Substitutions in a nanobody designed against Hamiltosporidium PNO1

Target, pre-rRNA-processing protein PNO1 from Hamiltosporidium: MESQEIKSVKIPFYKHNLIKKEWFKIYTPIVNHCYLQLRMNLATHSIDLRATPHTKDLSVLTRVEQYINSIIIGFNPEDIVDMLSDSNIYYDSFNFSEVKTLKNEHLPRAIGRVVGREGKTKKAIELATKTKILVMDSNVHIIGRSEGIEIAKDSICRLIMGSQPGKIYNRLRIISSKLKDKHFGFEIIKNDKN

Starting nanobody, numbered sequentially along the chain: QVQLVESGGGLVQAGDSLRVSCAGSGFDLSRFAMGWFRQAPGKEREFVASISDDDLLSYADSVRGRFTISRDNAESMMYLQMNSLKPEDTAVYYCAALEIPYGGGYIPTGEVYWGQGTQVTVSS

Co-folded model of the target and the binder:
Amino acid sequence: MESQEIKSVKIPFYKHNLIKKEWFKIYTPIVNHCYLQLRMNLATHSIDLRATPHTKDLSVLTRVEQYINSIIIGFNPEDIVDMLSDSNIYYDSFNFSEVKTLKNEHLPRAIGRVVGREGKTKKAIELATKTKILVMDSNVHIIGRSEGIEIAKDSICRLIMGSQPGKIYNRLRIISSKLKDKHFGFEIIKNDKN
Amino acid sequence: QVQLVESGGGLVQAGDSLRVSCAGSGFDLSRFAMGWFRQAPGKEREFVASISDDDLLSYADSVRGRFTISRDNAESMMYLQMNSLKPEDTAVYYCAALEIPYGGGYIPTGEVYWGQGTQVTVSS
Repeated sequence: MESQEIKSVKIPFYKHNLIKKEWFKIYTPIVNHCYLQLRMNLATHSIDLRATPHTKDLSVLTRVEQYINSIIIGFNPEDIVDMLSDSNIYYDSFNFSEVKTLKNEHLPRAIGRVVGREGKTKKAIELATKTKILVMDSNVHIIGRSEGIEIAKDSICRLIMGSQPGKIYNRLRIISSKLKDKHFGFEIIKNDKN
Repeated sequence: QVQLVESGGGLVQAGDSLRVSCAGSGFDLSRFAMGWFRQAPGKEREFVASISDDDLLSYADSVRGRFTISRDNAESMMYLQMNSLKPEDTAVYYCAALEIPYGGGYIPTGEVYWGQGTQVTVSS
């Protein structure tokens, strides 16, 4: 038995087709950039991760576990793959009930405010904060840099509490200007555009 | 031995279509996830499209709606139809095969099998 650390990520039965579908997007960046070994363990219904001699830092196992769990939750792998190489990209989540008790028709209405017509409000928050947001029933999942996550959480909490989307757009416009002027929403500048 | 051979690359103009093919031998194509990757000069190899052993499709965001992956298990062929080509699609395109578990079976070896690549060049 090897002395290297092993981590296993449980795969719910109803998500096995998702993992098969996205297997190349899961396997290749983990093996090629994180220098881990990985396998699909059908007997235990998990993805097993093992460090190699080329693995720089065992903390990468935790980031990879989060990457795989985020795909299971429903994030697009291409939107979140940078978390494998950037330790400043985090995952956070909360439930609507942590913000406000919502009964009956009030919960679907609050979900509707957060997402907006055709997803417009959620998309505006994502763009302004440089985050990726999933709203699954009353659960909110956010991936991004710490400052972007905090601004996104504040915006979503205000919508849950009853703020109108127009007020949120105005706040985001101001915040987006400040993020551009500072290192809040750090962007990697690419020189090699076609 | 698993062998993959690409063909069908060439020089085309922006907006044109091109179909690249991958011939597989030495394995049962229907038992693998098959995929296309591409590598432009000075860049890392990047995912383009894949088709699972049971025909679940996945595409990179940059090609979704323009490219179509398919396969013909009887002929041991995989295809990538590339429509509305852009200069940024210029790259060497690689066929790939990756074991995935089937049914209640056991862990795959985890190796990706690669072809030698075919050059696709899109001029403006």

All structures and effects on binding described here were inferred by computation, and none was observed experimentally.

Design 1. Tyr106→Phe left predicted affinity essentially unchanged. In the starting nanobody, this CDR3 tyrosine had no steady contact with the target. Phenylalanine, lacking the hydroxyl, lay against target Ile6 and the strand residues Gln37, Leu38, Arg39, Asp48, Leu49 and Arg50. An aromatic ring can rest on the aliphatic parts of such side chains, but the added contacts brought no evident benefit. The starting sequence remained the running best.

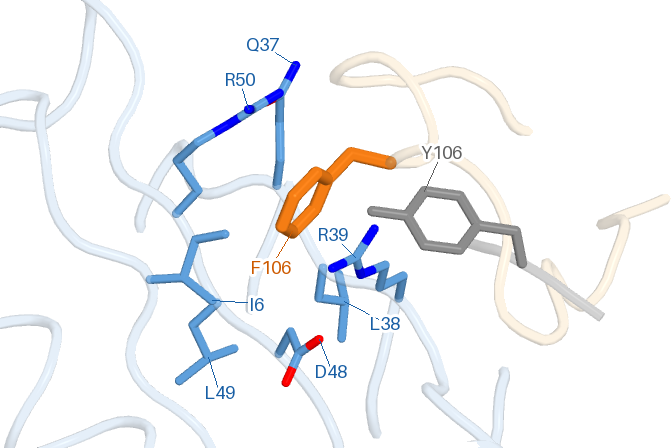
Tyr106→Phe beside target Ile6, Gln37 to Arg39 and Asp48 to Arg50, with the old binder overlaid on the new pose and the old side chain gray, the new one orange and target residues blue. These views use one predicted model apiece and draw its polar contacts as dashes; the description keeps to bonds found in a majority of the models.

Design 2. Ala97→Val/Leu98→Trp/Gly110→Val, all in CDR3, made no appreciable difference to predicted affinity. Position 97 lost its faint contact with target Phe24. Leu98 had packed against target Trp23, Phe24 and Tyr27, whereas tryptophan kept only Phe24. Val110 reached target Tyr27, Thr28, Val31 and Asn32, where glycine had only grazed Tyr27. The pose shifted, adding backbone hydrogen bonds to target Trp23 and Tyr27 but separating binder Ala33, Phe47 and Ser50 from Phe24. Gains and losses may have cancelled, and the substitutions were not kept.

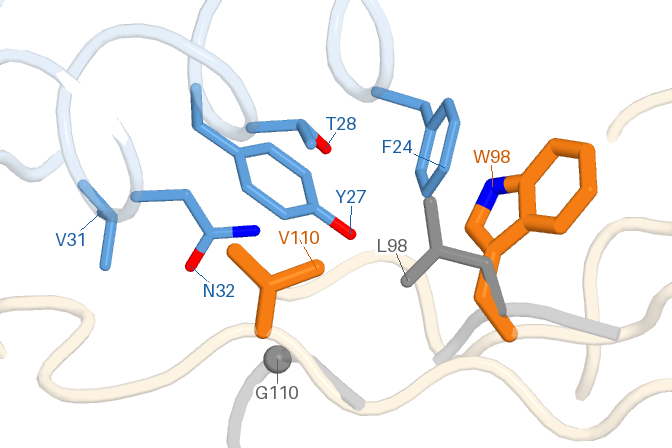
Gly110→Val and Leu98→Trp with target Phe24, Tyr27, Thr28, Val31 and Asn32, the old binder overlaid on the new pose.

Design 3. Pro101→Trp sharply decreased predicted affinity and was discarded. The CDR3 proline had only brushed target Met40, while tryptophan lay against target Arg39. Although an indole often pairs well with arginine, it may have been too bulky here or altered the course of the loop. The contacts alone did not explain the loss.

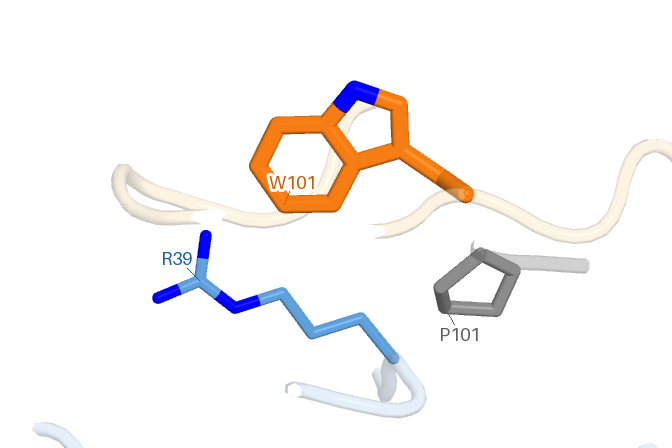
Pro101→Trp near target Arg39, with the old binder superposed on the new pose.

Design 4. With Leu56→Met/Pro108→Leu, predicted affinity decreased. Leu56 in CDR2 had rested on the target's helical residues Asn17 and Lys21, and methionine kept these and added Lys20. In CDR3, Leu108 just reached target Gln37, where proline had made no steady contact. The more flexible side chain at 56 or the freer backbone at 108 may have carried a cost, but the two could not be separated. Neither was retained.

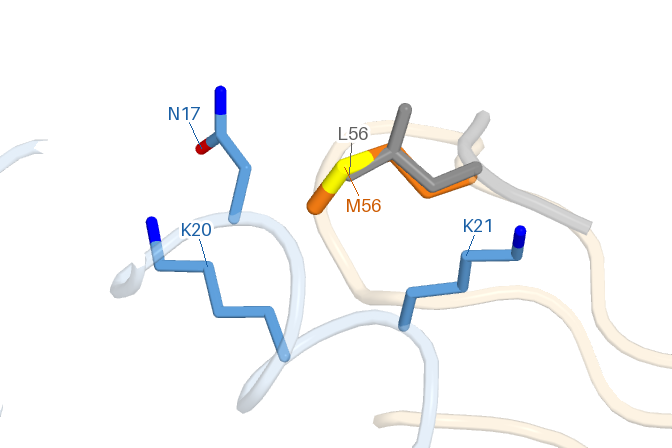
Leu56→Met with target Asn17, Lys20 and Lys21.

Design 5. Gly103→Ile was neutral for predicted affinity. The CDR3 glycine had no stable partner, and isoleucine packed against target Leu42 and Ala43. The pairing of nonpolar groups was chemically reasonable, but this peripheral patch seemed to offer little. The running best was still the starting sequence.

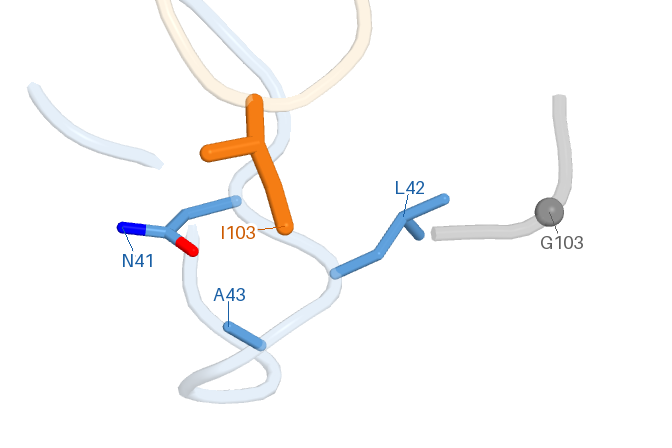
Gly103→Ile beside target Asn41, Leu42 and Ala43, with the old binder overlaid on the new pose.

Design 6. A large decrease in predicted affinity followed Leu56→Val/Gly103→Leu. The complex could not be modelled with confidence, so no new contacts could be assigned. The shorter, β-branched valine may have failed to cover target Asn17 and Lys21 as Leu56 had. Position 103 had tolerated isoleucine, which cast some suspicion on Val56 without clearing Leu103. Both were dropped.

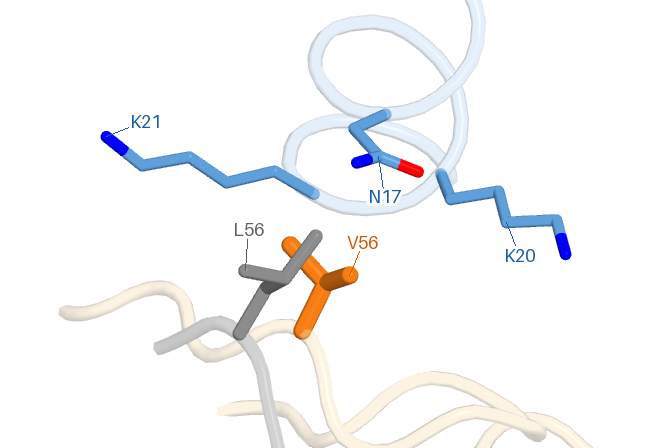
Leu56→Val with target Asn17, Lys20 and Lys21.

Design 7. Ile100→Phe increased predicted affinity. The CDR3 isoleucine had packed only against target Trp23. Phenylalanine kept that contact and extended to target Ile19, Lys20 and Met40, spanning the helix and a neighboring strand. The larger, flat ring probably filled a mostly hydrophobic recess, lined partly by the lysine's carbon chain, that isoleucine had left open. This design became the running best.

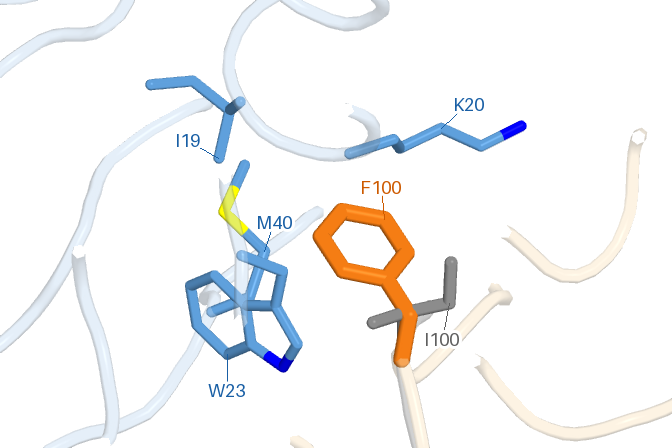
Ile100→Phe among target Ile19, Lys20, Trp23 and Met40.

Design 8. Leu56→Phe/Phe100→Tyr decreased predicted affinity relative to design 7. Phe56 touched the same target residues as leucine, Asn17 and Lys21. Tyr100 formed a hydrogen bond to the backbone of target Lys20 and still lay against Lys20 and Trp23, but no longer reached Ile19 or Met40. Binder Tyr102 also lost a hydrogen bond to Lys20. The polar hydroxyl may have drawn the ring out of its hydrophobic site, although Phe56 could have contributed. Leu56 and Phe100 stayed.

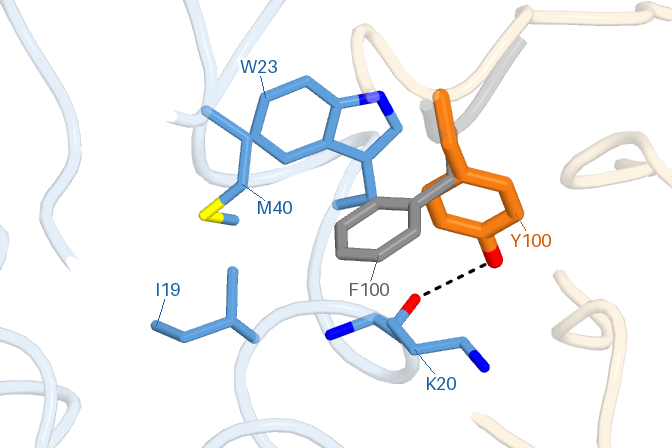
Phe100→Tyr with target Ile19, Lys20, Trp23 and Met40.

Design 9. Predicted affinity decreased with Leu57→Ile/Leu98→Phe. Position 57 in CDR2 only skimmed target Lys21 with either side chain. Phe98 kept target Trp23 and Phe24 but lost Tyr27, as Trp98 had in design 2, and binder Ala96 came away from Phe24. Position 98 was therefore the likelier cause, a rigid ring perhaps fitting less well than leucine among the target's aromatic side chains. Design 7 remained the running best.

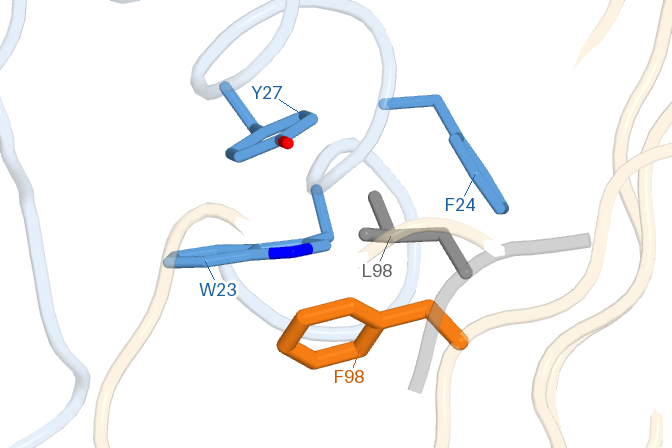
Leu98→Phe against target Trp23, Phe24 and Tyr27.

Design 10. Leu98→Gly produced a steep decrease in predicted affinity. Removing the side chain eliminated packing against target Trp23 and Tyr27 and left only a trace of contact with Phe24. This single substitution suggested that the aromatic cluster needed a hydrophobic partner at 98, though glycine may also have loosened CDR3. Leucine was retained.

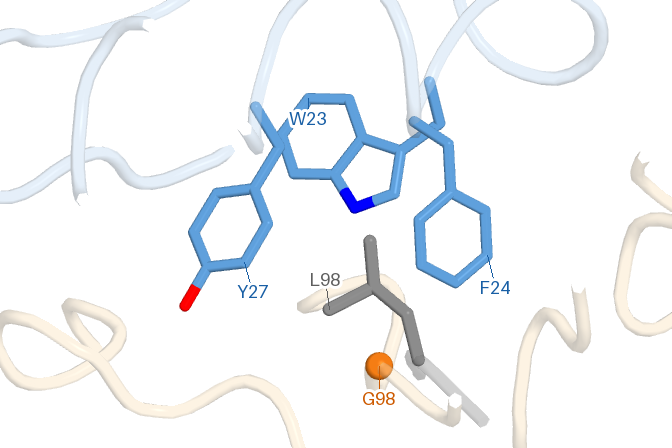
Leu98→Gly with target Trp23, Phe24 and Tyr27.

Design 11. Ser58→Asn greatly decreased predicted affinity. The CDR2 serine had packed against target Lys21 and hydrogen-bonded to Glu22 and Lys25. Asparagine kept the Lys21 and Glu22 contacts and added a bond to the Lys21 backbone, but lost Lys25. Nearby, binder Tyr59 lost its backbone hydrogen bond to Lys25, and binder Leu56 no longer packed against Lys21. The larger amide probably displaced CDR2 from the helix, and it was not kept.

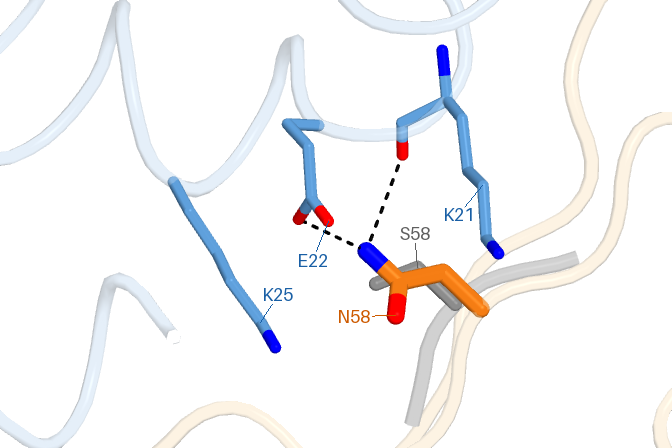
Ser58→Asn with target Lys21, Glu22 and Lys25.

Design 12. For Ser50→His/Asp53→Glu/Ser58→Lys, all in CDR2, predicted affinity decreased heavily. No reliable binding mode emerged. Previously, Ser50 had sat against target Phe24, Asp53 had formed a salt bridge with target Lys20, and Ser58 had lain between target Lys21, Glu22 and Lys25. Every replacement was larger, and Lys58 would also have brought positive charge close to the target's lysines. Crowding was plausible, but no single substitution could be blamed. Design 7 still led.

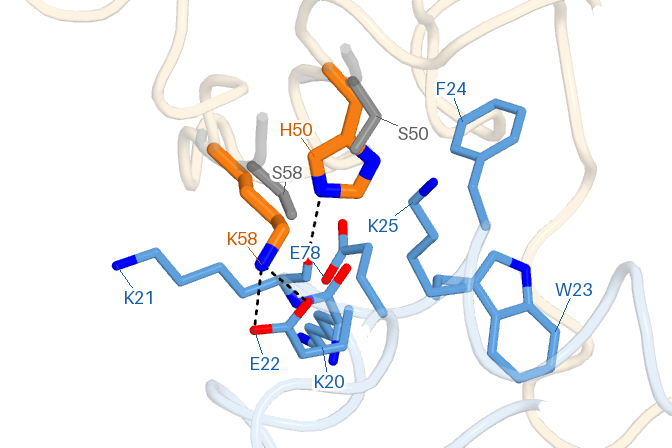
Ser58→Lys and Ser50→His with target Lys20 to Lys25 and Glu78.

Design 13. Ala33→Ile/Pro101→Tyr/Tyr106→Trp gave an increase in predicted affinity. In CDR1, Ala33 had touched only target Phe24, whereas isoleucine also reached Lys20 and Trp23. Position 101 exchanged target Met40 for Leu42. Tyr106, which in the running best had rested on target Arg39, gave way to an indole covering Ile6, Gln37, Leu38, Arg39, Asp48, Leu49 and Arg50. Binder Ile107 gained packing against target Trp23 and a backbone hydrogen bond to Gln37, and binder Ser52 met target Lys20, although binder Tyr102 lost its bond to that lysine.

Broader coverage of both helix and strands may have accounted for the gain. Phe106 had touched the same patch without benefit in design 1, however, and none of these substitutions was tested alone. All were carried forward in the new running best.

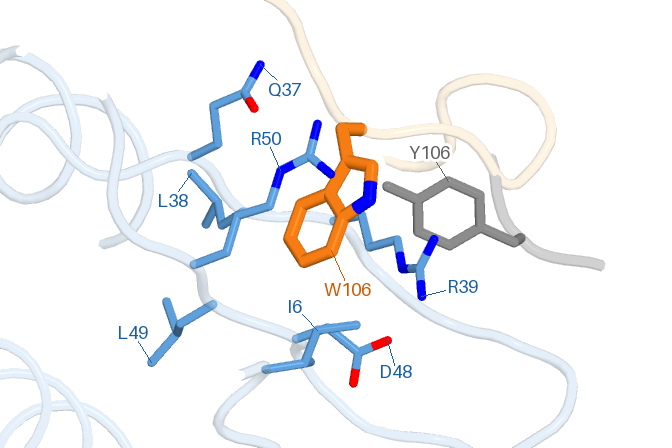
Tyr106→Trp against target Ile6, Gln37 to Arg39 and Asp48 to Arg50, with the old binder superposed on the new pose.

Design 14. Ile107→Leu/Pro108→Gly, in CDR3, increased predicted affinity over design 13. Like isoleucine, Leu107 packed against target Trp23 and Tyr27 and made a main-chain hydrogen bond with Leu38. It added packing against Leu38 while losing the bond to Gln37. Position 108 kept its backbone hydrogen bond to target Tyr27. Elsewhere, binder Glu44 in the framework gained a hydrogen bond to target His33 and binder Gly104 a backbone bond to target Arg39, while binder Val112 left Phe24. Leucine's different branching and release of the proline constraint may together have let the loop settle against the strand. This design became the running best.

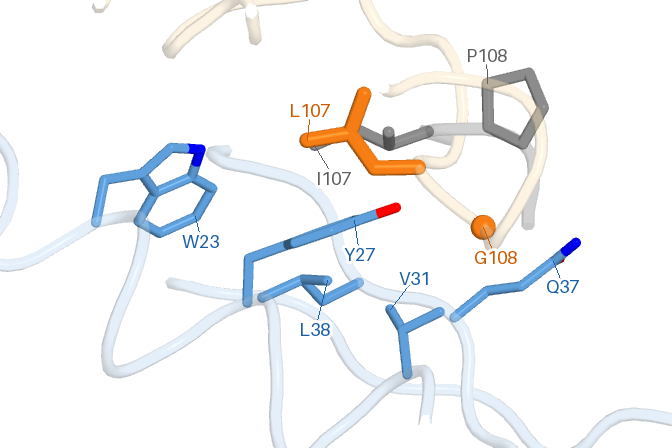
Ile107→Leu and Pro108→Gly with target Trp23, Tyr27, Val31, Gln37 and Leu38.

Design 15. Gly35→Phe/Trp106→Asp led to a large decrease in predicted affinity. Gly35 in CDR1 had lain just within reach of target Phe24, and Trp106 had covered the strand patch. The nanobody was now modelled in a different pose, with Phe35 on the target's Pro108 and Ile111 and Asp106 on the target's Tyr169. A ring at 35 may have occupied space needed by Phe24, while aspartate removed a broad packing surface and would have put negative charge near target Asp48. Either could have disfavored the original site, and both were rejected.

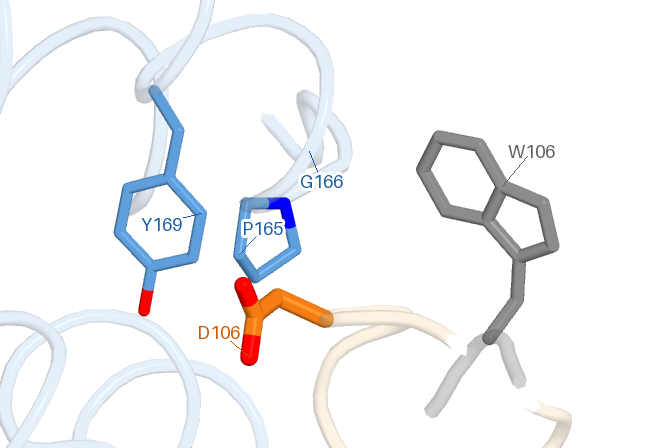
Trp106→Asp with target Pro165, Gly166 and Tyr169, the old binder overlaid on the new pose.

Design 16. Predicted affinity held roughly steady with Leu57→Ile/Ser58→Ala/Gly108→Thr. Position 57 again only skimmed target Lys21. Ala58 kept its packing against Lys21 but could not reproduce serine's hydrogen bonds to target Glu22 and Lys25. Thr108 preserved the backbone bond to target Tyr27 and added contact with Gln37. Unless that addition masked a loss, small size seemed to matter more at 58 than the hydroxyl, and glycine was not essential at 108. Design 14 remained the running best.

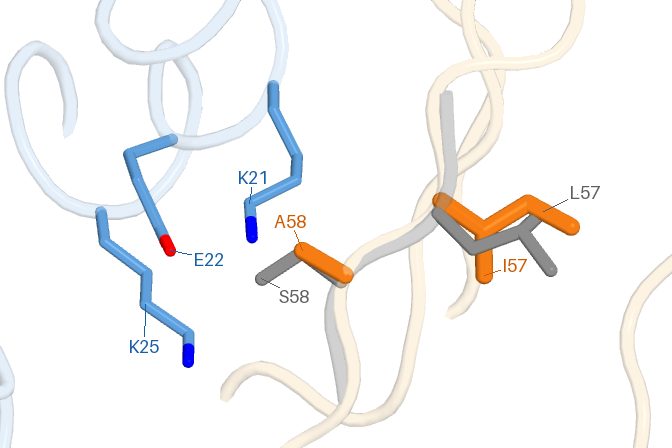
Ser58→Ala and Leu57→Ile with target Lys21, Glu22 and Lys25.

Design 17. Ile33→Val/Ser58→Asp/Tyr101→Leu decreased predicted affinity. The shorter Val33 kept target Trp23 and Phe24 but lost Lys20, and Leu101 only grazed target Leu42, on which tyrosine had rested. Asp58 formed a salt bridge with target Lys25 but also sat close to the like charge of Glu22. Binder Glu111 and Val112 gained contacts with target Tyr27 and Phe24, respectively. Thinner packing and a larger, charged residue at 58 could each have contributed to the loss, and the substitutions were not adopted.

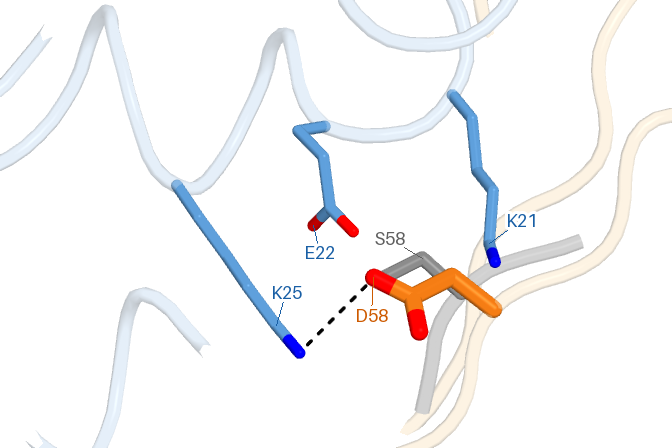
Ser58→Asp with target Lys21, Glu22 and Lys25.

The best design overall was design 14, which carried Ala33→Ile/Ile100→Phe/Pro101→Tyr/Tyr106→Trp/Ile107→Leu/Pro108→Gly. Its predicted affinity was far higher than that of the starting nanobody, and its interface was modelled with confidence.

Final nanobody: QVQLVESGGGLVQAGDSLRVSCAGSGFDLSRFIMGWFRQAPGKEREFVASISDDDLLSYADSVRGRFTISRDNAESMMYLQMNSLKPEDTAVYYCAALEFYYGGGWLGTGEVYWGQGTQVTVSS

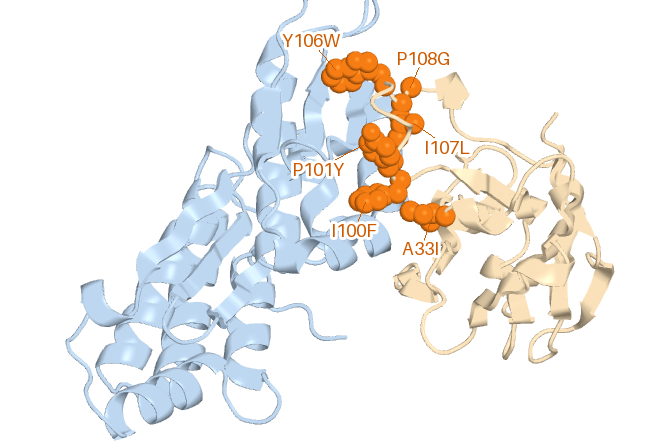
The whole final complex, with the target pale blue, the binder pale orange and side chains that differ from the start shown as orange spheres.

The predictions favored a binder that enclosed the target's helical Trp23, Phe24 and Tyr27 with well-fitted hydrophobic side chains. The clearest evidence supported leucine at binder position 98 and phenylalanine at 100, the latter reaching target Ile19 and Met40. Binder Ile33 and framework Phe37 and Phe47 also lined Phe24. Binder Trp106 and Leu107 extended the interface onto the target's strands, and Tyr101 reached target Leu42, although these residues and Ile33 were supported only in combination.

Along the charged side of the helix, the favored designs kept binder Asp53 and Asp54 paired with target Lys20, leucine at 56 against target Asn17 and Lys21, and a small residue at 58, either serine or possibly alanine. The predictions argued against larger or charged residues at 58, glycine at 98 and tryptophan at 101. Less directly, they disfavored aromatic rings at 98, a hydroxyl on the ring at 100, bulk at 35 or 50, and aspartate at 106. Added contacts alone were not reliably rewarded, so the preferred side chains were those that filled hydrophobic space without displacing their neighbors from the helix.